# Nanobody variants against ribosome-binding factor A

An aspartate on a β-strand, its negative charge set between two valines, marks the site considered here on bacterial ribosome-binding factor A. The protein helps the small ribosomal subunit mature.

Target sequence: MNGCSRVKRVGSLLRREISLVLRDRVKDPRVREVVVTGVDVSEDLRYARAYVSVMGSPQEQRDAIEGLNRASRFIRAELGRRLRIRRIPEIAFLRDTSFEYGAYIEELLRRVRGGG

Starting nanobody sequence: DVQLVESGGGLVQPGGSLRLSCAASGFTSSTGAMGWFRQAPGKEREFIGAIRLSSSTTYYAVSEKGRFTISRDNSKNTLYLQMNSLRPEDTAVYYCAAQTRFNPITMNAERYWYWGQGTLVTVSS

Computed backbone of the complex, before any changes:
Amino acid sequence: MNGCSRVKRVGSLLRREISLVLRDRVKDPRVREVVVTGVDVSEDLRYARAYVSVMGSPQEQRDAIEGLNRASRFIRAELGRRLRIRRIPEIAFLRDTSFEYGAYIEELLRRVRGGG
Amino acid sequence: DVQLVESGGGLVQPGGSLRLSCAASGFTSSTGAMGWFRQAPGKEREFIGAIRLSSSTTYYAVSEKGRFTISRDNSKNTLYLQMNSLRPEDTAVYYCAAQTRFNPITMNAERYWYWGQGTLVTVSS
Repeated sequence: MNGCSRVKRVGSLLRREISLVLRDRVKDPRVREVVVTGVDVSEDLRYARAYVSVMGSPQEQRDAIEGLNRASRFIRAELGRRLRIRRIPEIAFLRDTSFEYGAYIEELLRRVRGGG
Repeated sequence: DVQLVESGGGLVQPGGSLRLSCAASGFTSSTGAMGWFRQAPGKEREFIGAIRLSSSTTYYAVSEKGRFTISRDNSKNTLYLQMNSLRPEDTAVYYCAAQTRFNPITMNAERYWYWGQGTLVTVSS
């Protein structure tokens, strides 16, 4: 139970703190306009996946993700200065594709078969 | 540390049934989900369904036609896939996968952190 609580708590903490670092410390204009929509962490808290929403063309979206991943070590170092946790996870940035699943999600919710 | 191990695959005749198991070790998250995917030769990986661990709510691919049922034994940390009325097009490697934190886009494979090595199901006469 404690491991489950820590995964959720660290994920929520990182979502907020990464957003602040991107706003306050990252100068690259290609990545300043991204929105961090969620952060998942591994069970051992060593790795994190940060999902971002990126406005623009498909090429602009790819460029932003590449820029974020090139800056990942810098962002991790900034988080280390801000947070009092023992180890900052290694961070990978991925595009949030939730909107691509919109119609499917509405259909899926109507077809829930219960926990049985 | 976390390991997912599928079992129960094999050769089955068309119209037959098969139950796949996925034993999870080292995975204690109650805030996530477990799911099944499959990949036929030369095809893209396909979502089958998932179960949210906190609520036991199940989610199935739209194309799934009620032939498959996902269940979980919480006491054994084991996920099951019951497959009925099997057809040759169900031939694939079946993968168990897990999320540490539930995401409502259950079909998005990128949201699954852990993956098993897969178990082969062959449907053929």

All complexes described are computed models, and all binding outcomes are predictions rather than measurements. Residues are numbered sequentially along each chain, not by an antibody scheme. Each round makes one change to the current lead, the best binder so far, and is judged against it. The first lead is the starting nanobody, which has no reliable placement on the target.

## 1. R101W

The change R101W, in CDR3, has a negative predicted effect. With either arginine or the bulky tryptophan, the binder's position is uncertain, so contacts cannot explain the result.

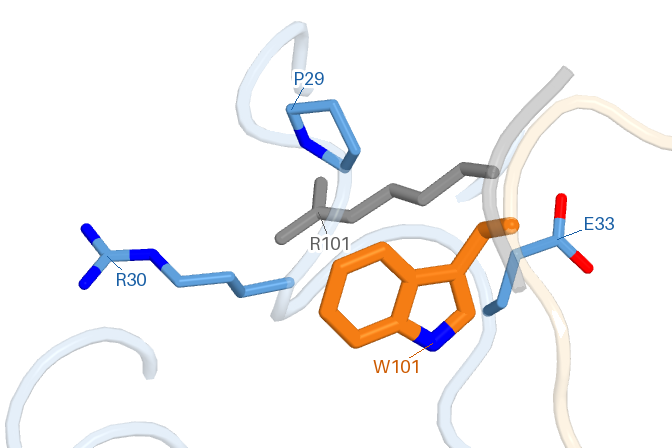
R101W near target P29, R30 and E33, with the old binder laid onto the new pose; the old side chain is gray, the new one orange and target residues blue. Throughout, dashed lines are the polar contacts of just the one model drawn; the discussion ignores those that don't recur across predictions.

## 2. Y59L

For Y59L, in CDR2, the predicted effect is negative. Leucine removes an aromatic ring and its hydroxyl, but neither version docks convincingly enough to show why that matters.

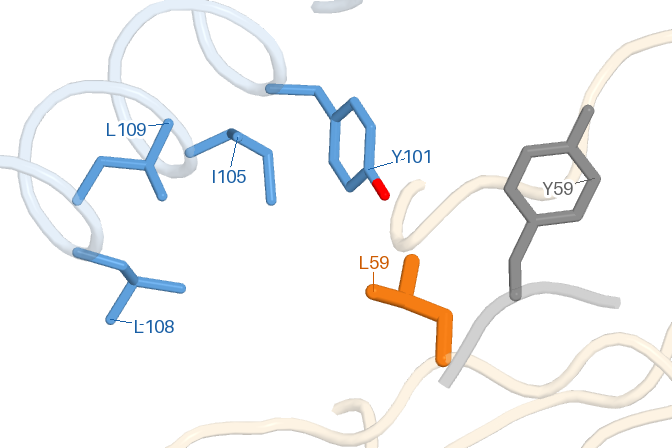
Y59L with target Y101, I105, L108 and L109.

## 3. R101T

R101T puts a small, neutral side chain in CDR3, and the predicted effect is negative. The binder remains without a dependable pose, which suggests that shedding arginine's charge and length is not sufficient.

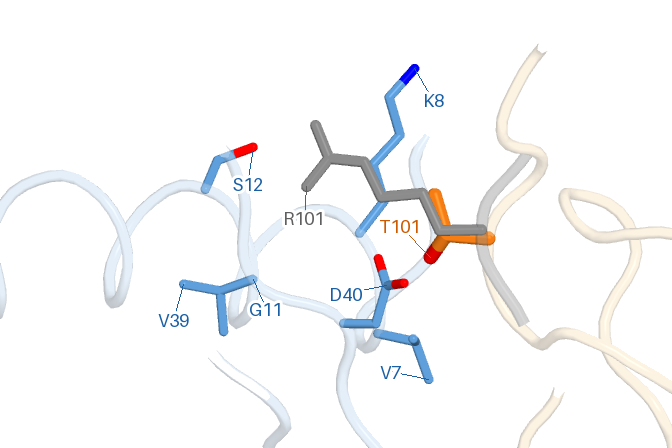
R101T with target V7, K8, V39 and D40.

## 4. S29M

In CDR1, S29M is predicted to have a negative effect. A small polar residue becomes longer and hydrophobic, with no trustworthy contacts to compare. The starting design is still the current lead.

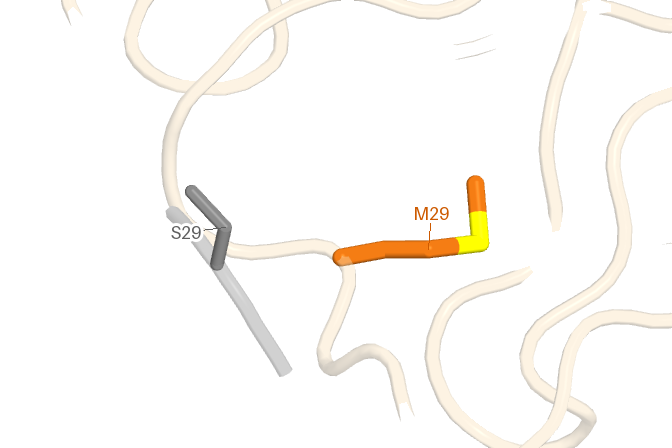
S29M, with the old binder laid onto the new pose and no target residue near enough to draw.

## 5. R101H

The predicted effect of R101H, in CDR3, is strongly positive, and the variant becomes the current lead. The binder now takes a defined pose, in which H101 rests against target V7 and D40 and hydrogen-bonds to the backbone of target V41. Histidine's compact ring probably combines packing with a well-placed polar nitrogen in a way that arginine, tryptophan and threonine cannot.

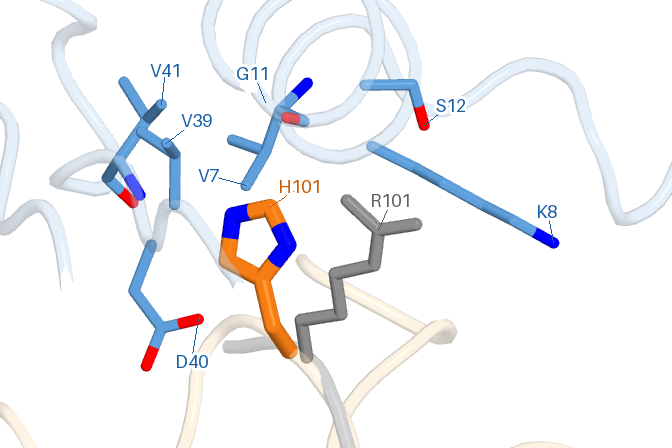
R101H with target V7, K8, D40 and V41.

## 6. S29R

S29R, in CDR1, has a strongly negative predicted effect. Binder S29 hydrogen-bonds through its backbone to target E43, whereas the arginine variant cannot be placed reliably. Since methionine also fared poorly, a long side chain may disturb this stretch of the loop.

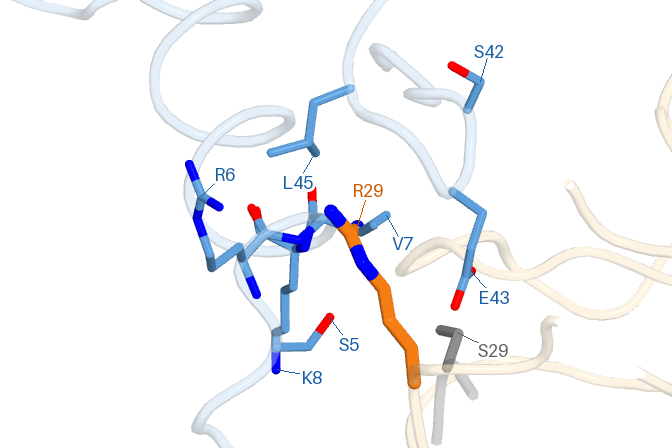
S29R laid onto the earlier design's pose, with target S5, R6, K8 and E43.

## 7. T31D

With T31D, in CDR1, the predicted effect is positive, and the change is carried forward. Both residues lie against target K8, but the pose shifts and binder H101 gains packing against target V41. A carboxylate plausibly suits the neighboring lysine, although no salt bridge is modeled and the shift itself may contribute.

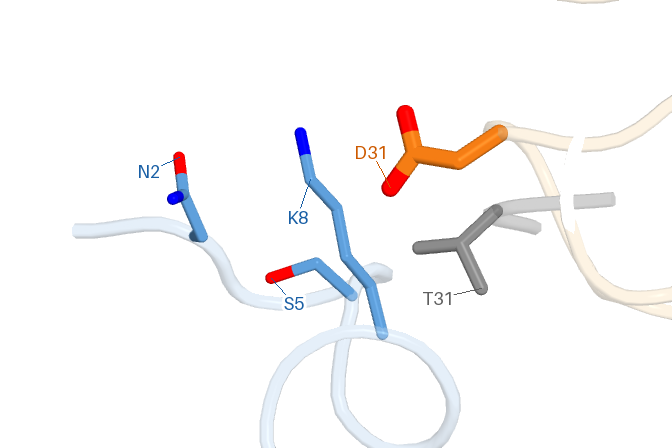
T31D with target N2, S5 and K8.

## 8. E110Q

The CDR3 change E110Q gives a positive predicted effect and joins the current lead. Glutamate only grazes target R49, Y51 and T97. Glutamine packs against target Y51, makes a backbone hydrogen bond with it, and also hydrogen-bonds to target T97 and the backbone of R95. Its amide can donate hydrogen bonds and is easier to bury than a carboxylate, which likely permits the closer fit.

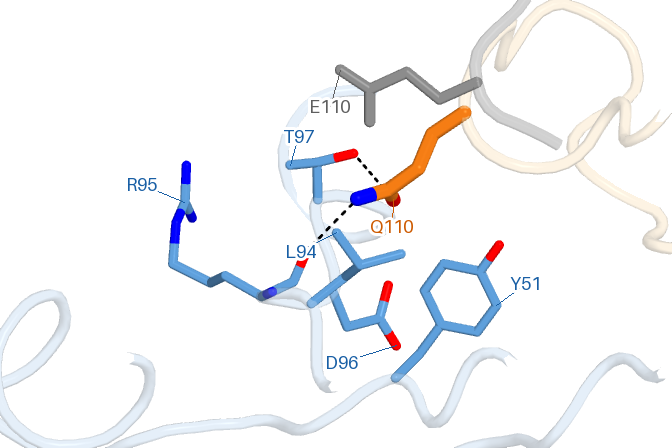
E110Q with target Y51, R95, D96 and T97.

## 9. M107F

For M107F, in CDR3, the predicted effect is negative. Phenylalanine retains methionine's contacts with target Y101 and Y104 and reaches target I105 and L109 too. However, binder D31 leaves target K8, and binder H101 loses its contact with V7 and its bond to the V41 backbone. The rigid ring seems to gain local packing at the expense of the fit elsewhere.

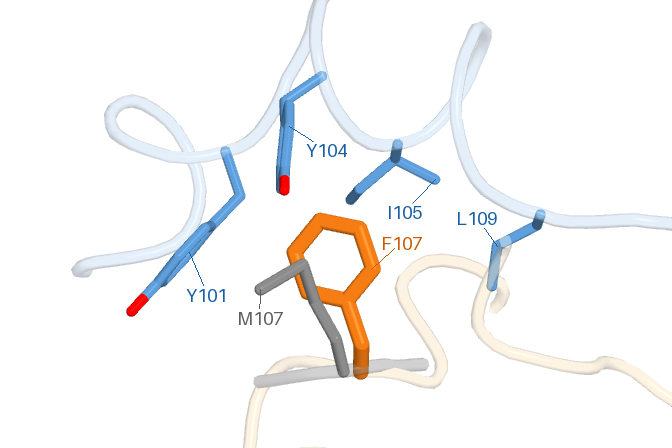
M107F with target Y101, Y104, I105 and L109.

## 10. R111Q

R111Q neutralizes a CDR3 charge, with a strongly negative predicted effect. Binder R111 forms a salt bridge with target D40 and lies against Y51; with glutamine, no credible pose remains. The shorter amide cannot replace the ion pair, which probably anchors the loop.

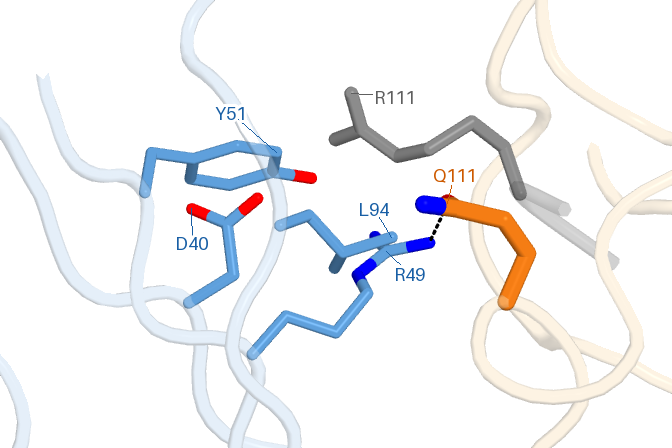
R111Q with target D40, R49, Y51 and L94.

## 11. T100N

The predicted effect of T100N, in CDR3, is strongly negative. Asparagine preserves the hydrogen bond to the target V41 backbone but packs against E43 instead of S42. Binder F27 also meets target E43, while binder D31 loses target K8. These modest rearrangements do not fully explain so large a drop.

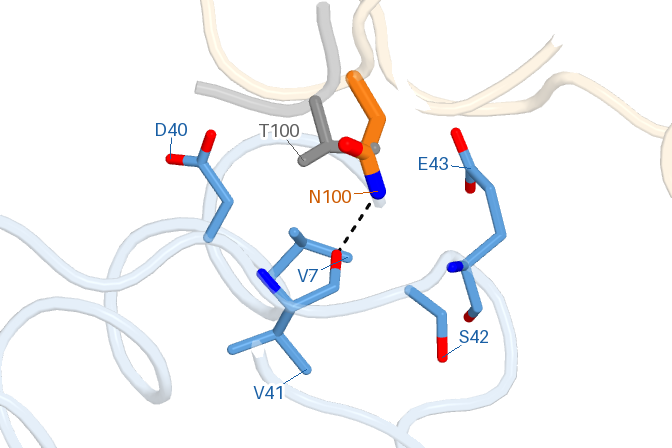
T100N with target V41, S42 and E43.

## 12. T100S

T100S removes a methyl group from the same CDR3 residue, and the predicted effect is strongly negative. Serine hydrogen-bonds to target E43, abandoning threonine's contacts with V41 and S42. Binder H101 also loses its hold on target V41, and binder D31 parts from K8. Because neither serine nor asparagine substitutes, threonine's β-branched shape may be what seats this segment.

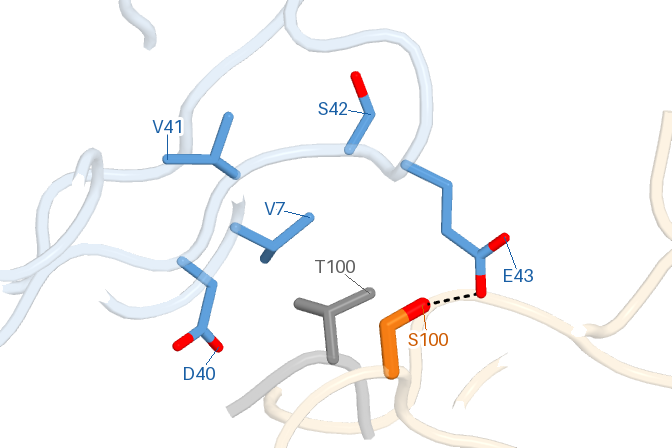
T100S with target D40, V41, S42 and E43.

## 13. W113K

Near the end of CDR3, W113K produces a strongly negative predicted effect. Tryptophan covers target D40, V41, S42, Y47, A48 and R49, while the lysine variant has no well-defined placement. A narrow, flexible chain presumably cannot cover this broad patch, and its charge may be unwelcome beside target R49.

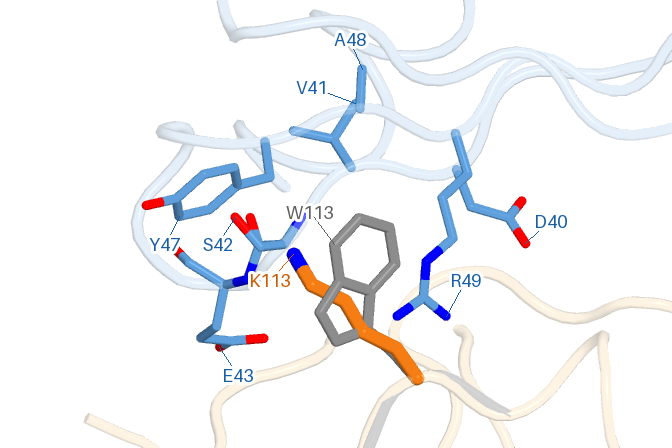
W113K laid onto the earlier design's pose, with target D40, S42, Y47 and R49.

## 14. I105Y

I105Y, in the binder's CDR3, is negative in its predicted effect. Isoleucine contacts target S98, Y101 and I105, and tyrosine gives up Y101. Binder D31 also separates from target K8, and binder H101 from target V41. The larger ring may sit poorly against the helix and displace the rest of the binder.

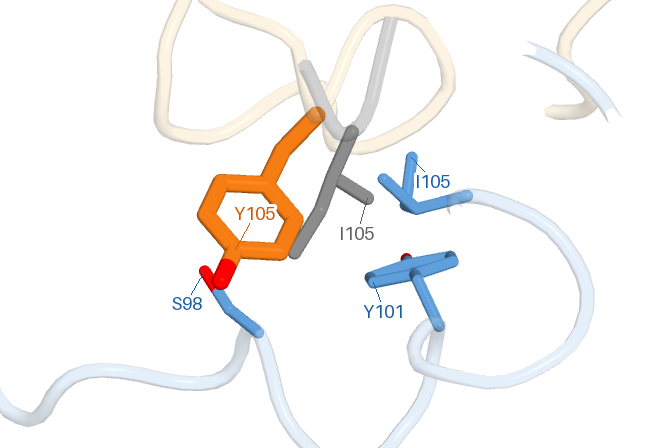
Binder I105Y with target S98, Y101 and I105.

## 15. S56H

For S56H, in CDR2, the predicted effect is essentially neutral, and the current lead keeps serine. Neither residue touches the target consistently, which likely explains why the extra bulk matters so little.

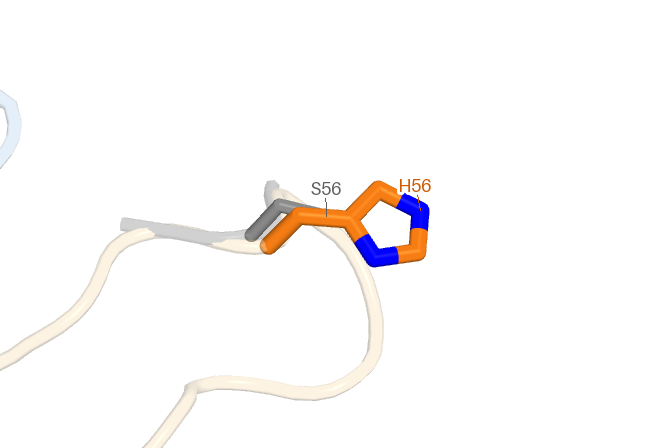
S56H, with no target residue near enough to draw.

## 16. T58A

A change to alanine in CDR2, T58A, has a negative predicted effect. Threonine makes no lasting target contact, and alanine merely brushes target R111 and V112. Elsewhere, binder D31 loses target K8, and binder H101 loses V7 and its bond to the V41 backbone. The cause appears indirect, perhaps an altered loop shape.

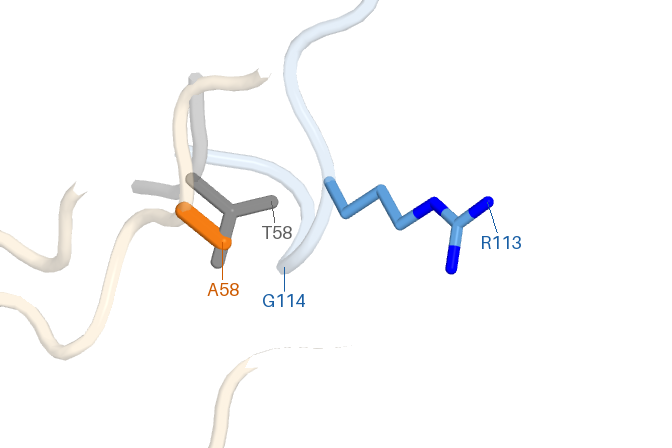
T58A with target R113 and G114.

## 17. Q110R

With Q110R, in CDR3, the predicted effect is strongly negative. Glutamine engages target Y51, R95 and T97, but arginine leaves the binder without a reliable pose. It may be too long for this spot, or be repelled by target R49 and R95. Taken with glutamate, the result suggests a preference for a neutral amide over either charge.

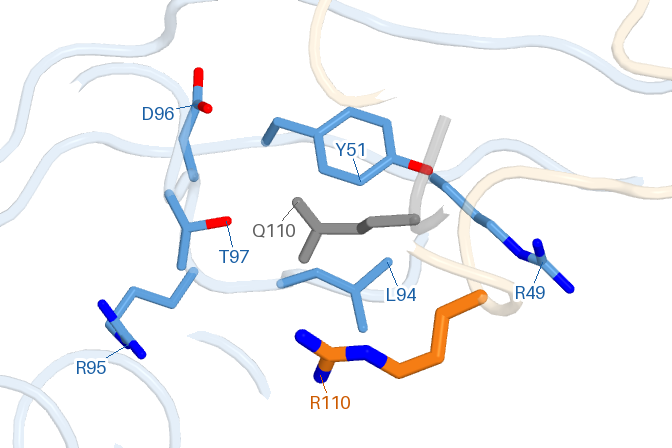
Q110R with target R49, Y51, R95 and T97.

## The resulting design and its interface

The best design overall is the lead from round 8, carrying T31D, R101H and E110Q. Relative to the start, their combined predicted effect is strongly positive, and the interface is modeled with confidence.

Final sequence: DVQLVESGGGLVQPGGSLRLSCAASGFTSSDGAMGWFRQAPGKEREFIGAIRLSSSTTYYAVSEKGRFTISRDNSKNTLYLQMNSLRPEDTAVYYCAAQTHFNPITMNAQRYWYWGQGTLVTVSS

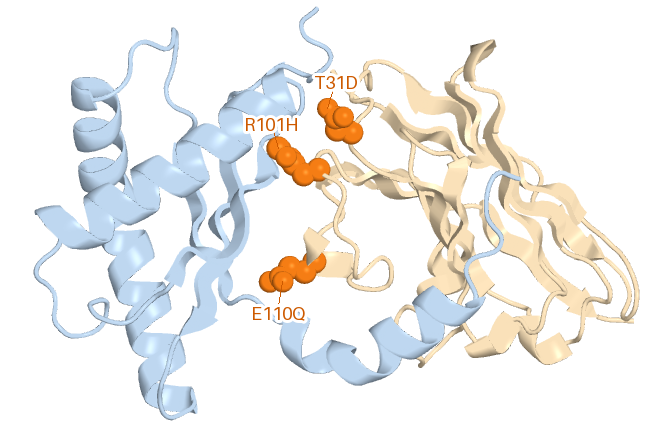
The whole final complex, with the target pale blue, the binder pale orange and side chains that differ from the start as orange spheres.

The predictions favor a binder whose CDR3 grips the target strands around D40. There they call for threonine at binder position 100 and histidine at 101 to bond with the target V41 backbone, arginine at 111 to pair with D40, and tryptophan at 113 to span the strands. A neutral glutamine at binder position 110 extends the interface to target Y51, R95 and T97. Against the target helix bearing Y101, the medium-sized hydrophobic binder residues I105 and M107 are preferred, while binder N108 touches that tyrosine and bonds to target T97.

In CDR1, the models favor a small serine at 29 and an aspartate at 31, which in the final complex lies against target K8 and hydrogen-bonds to S5. Binder V2, T28, S29 and Y114 surround target E43, although of these only S29 is varied.

The changes to avoid, by these predictions, are long side chains at binder position 29, aromatic rings at 105 or 107, a charge at 110, alanine at 58, and replacement of T100, H101, R111 or W113. Added packing in one place is not expected to help binding if it loosens the binder's hold on target K8 and V41.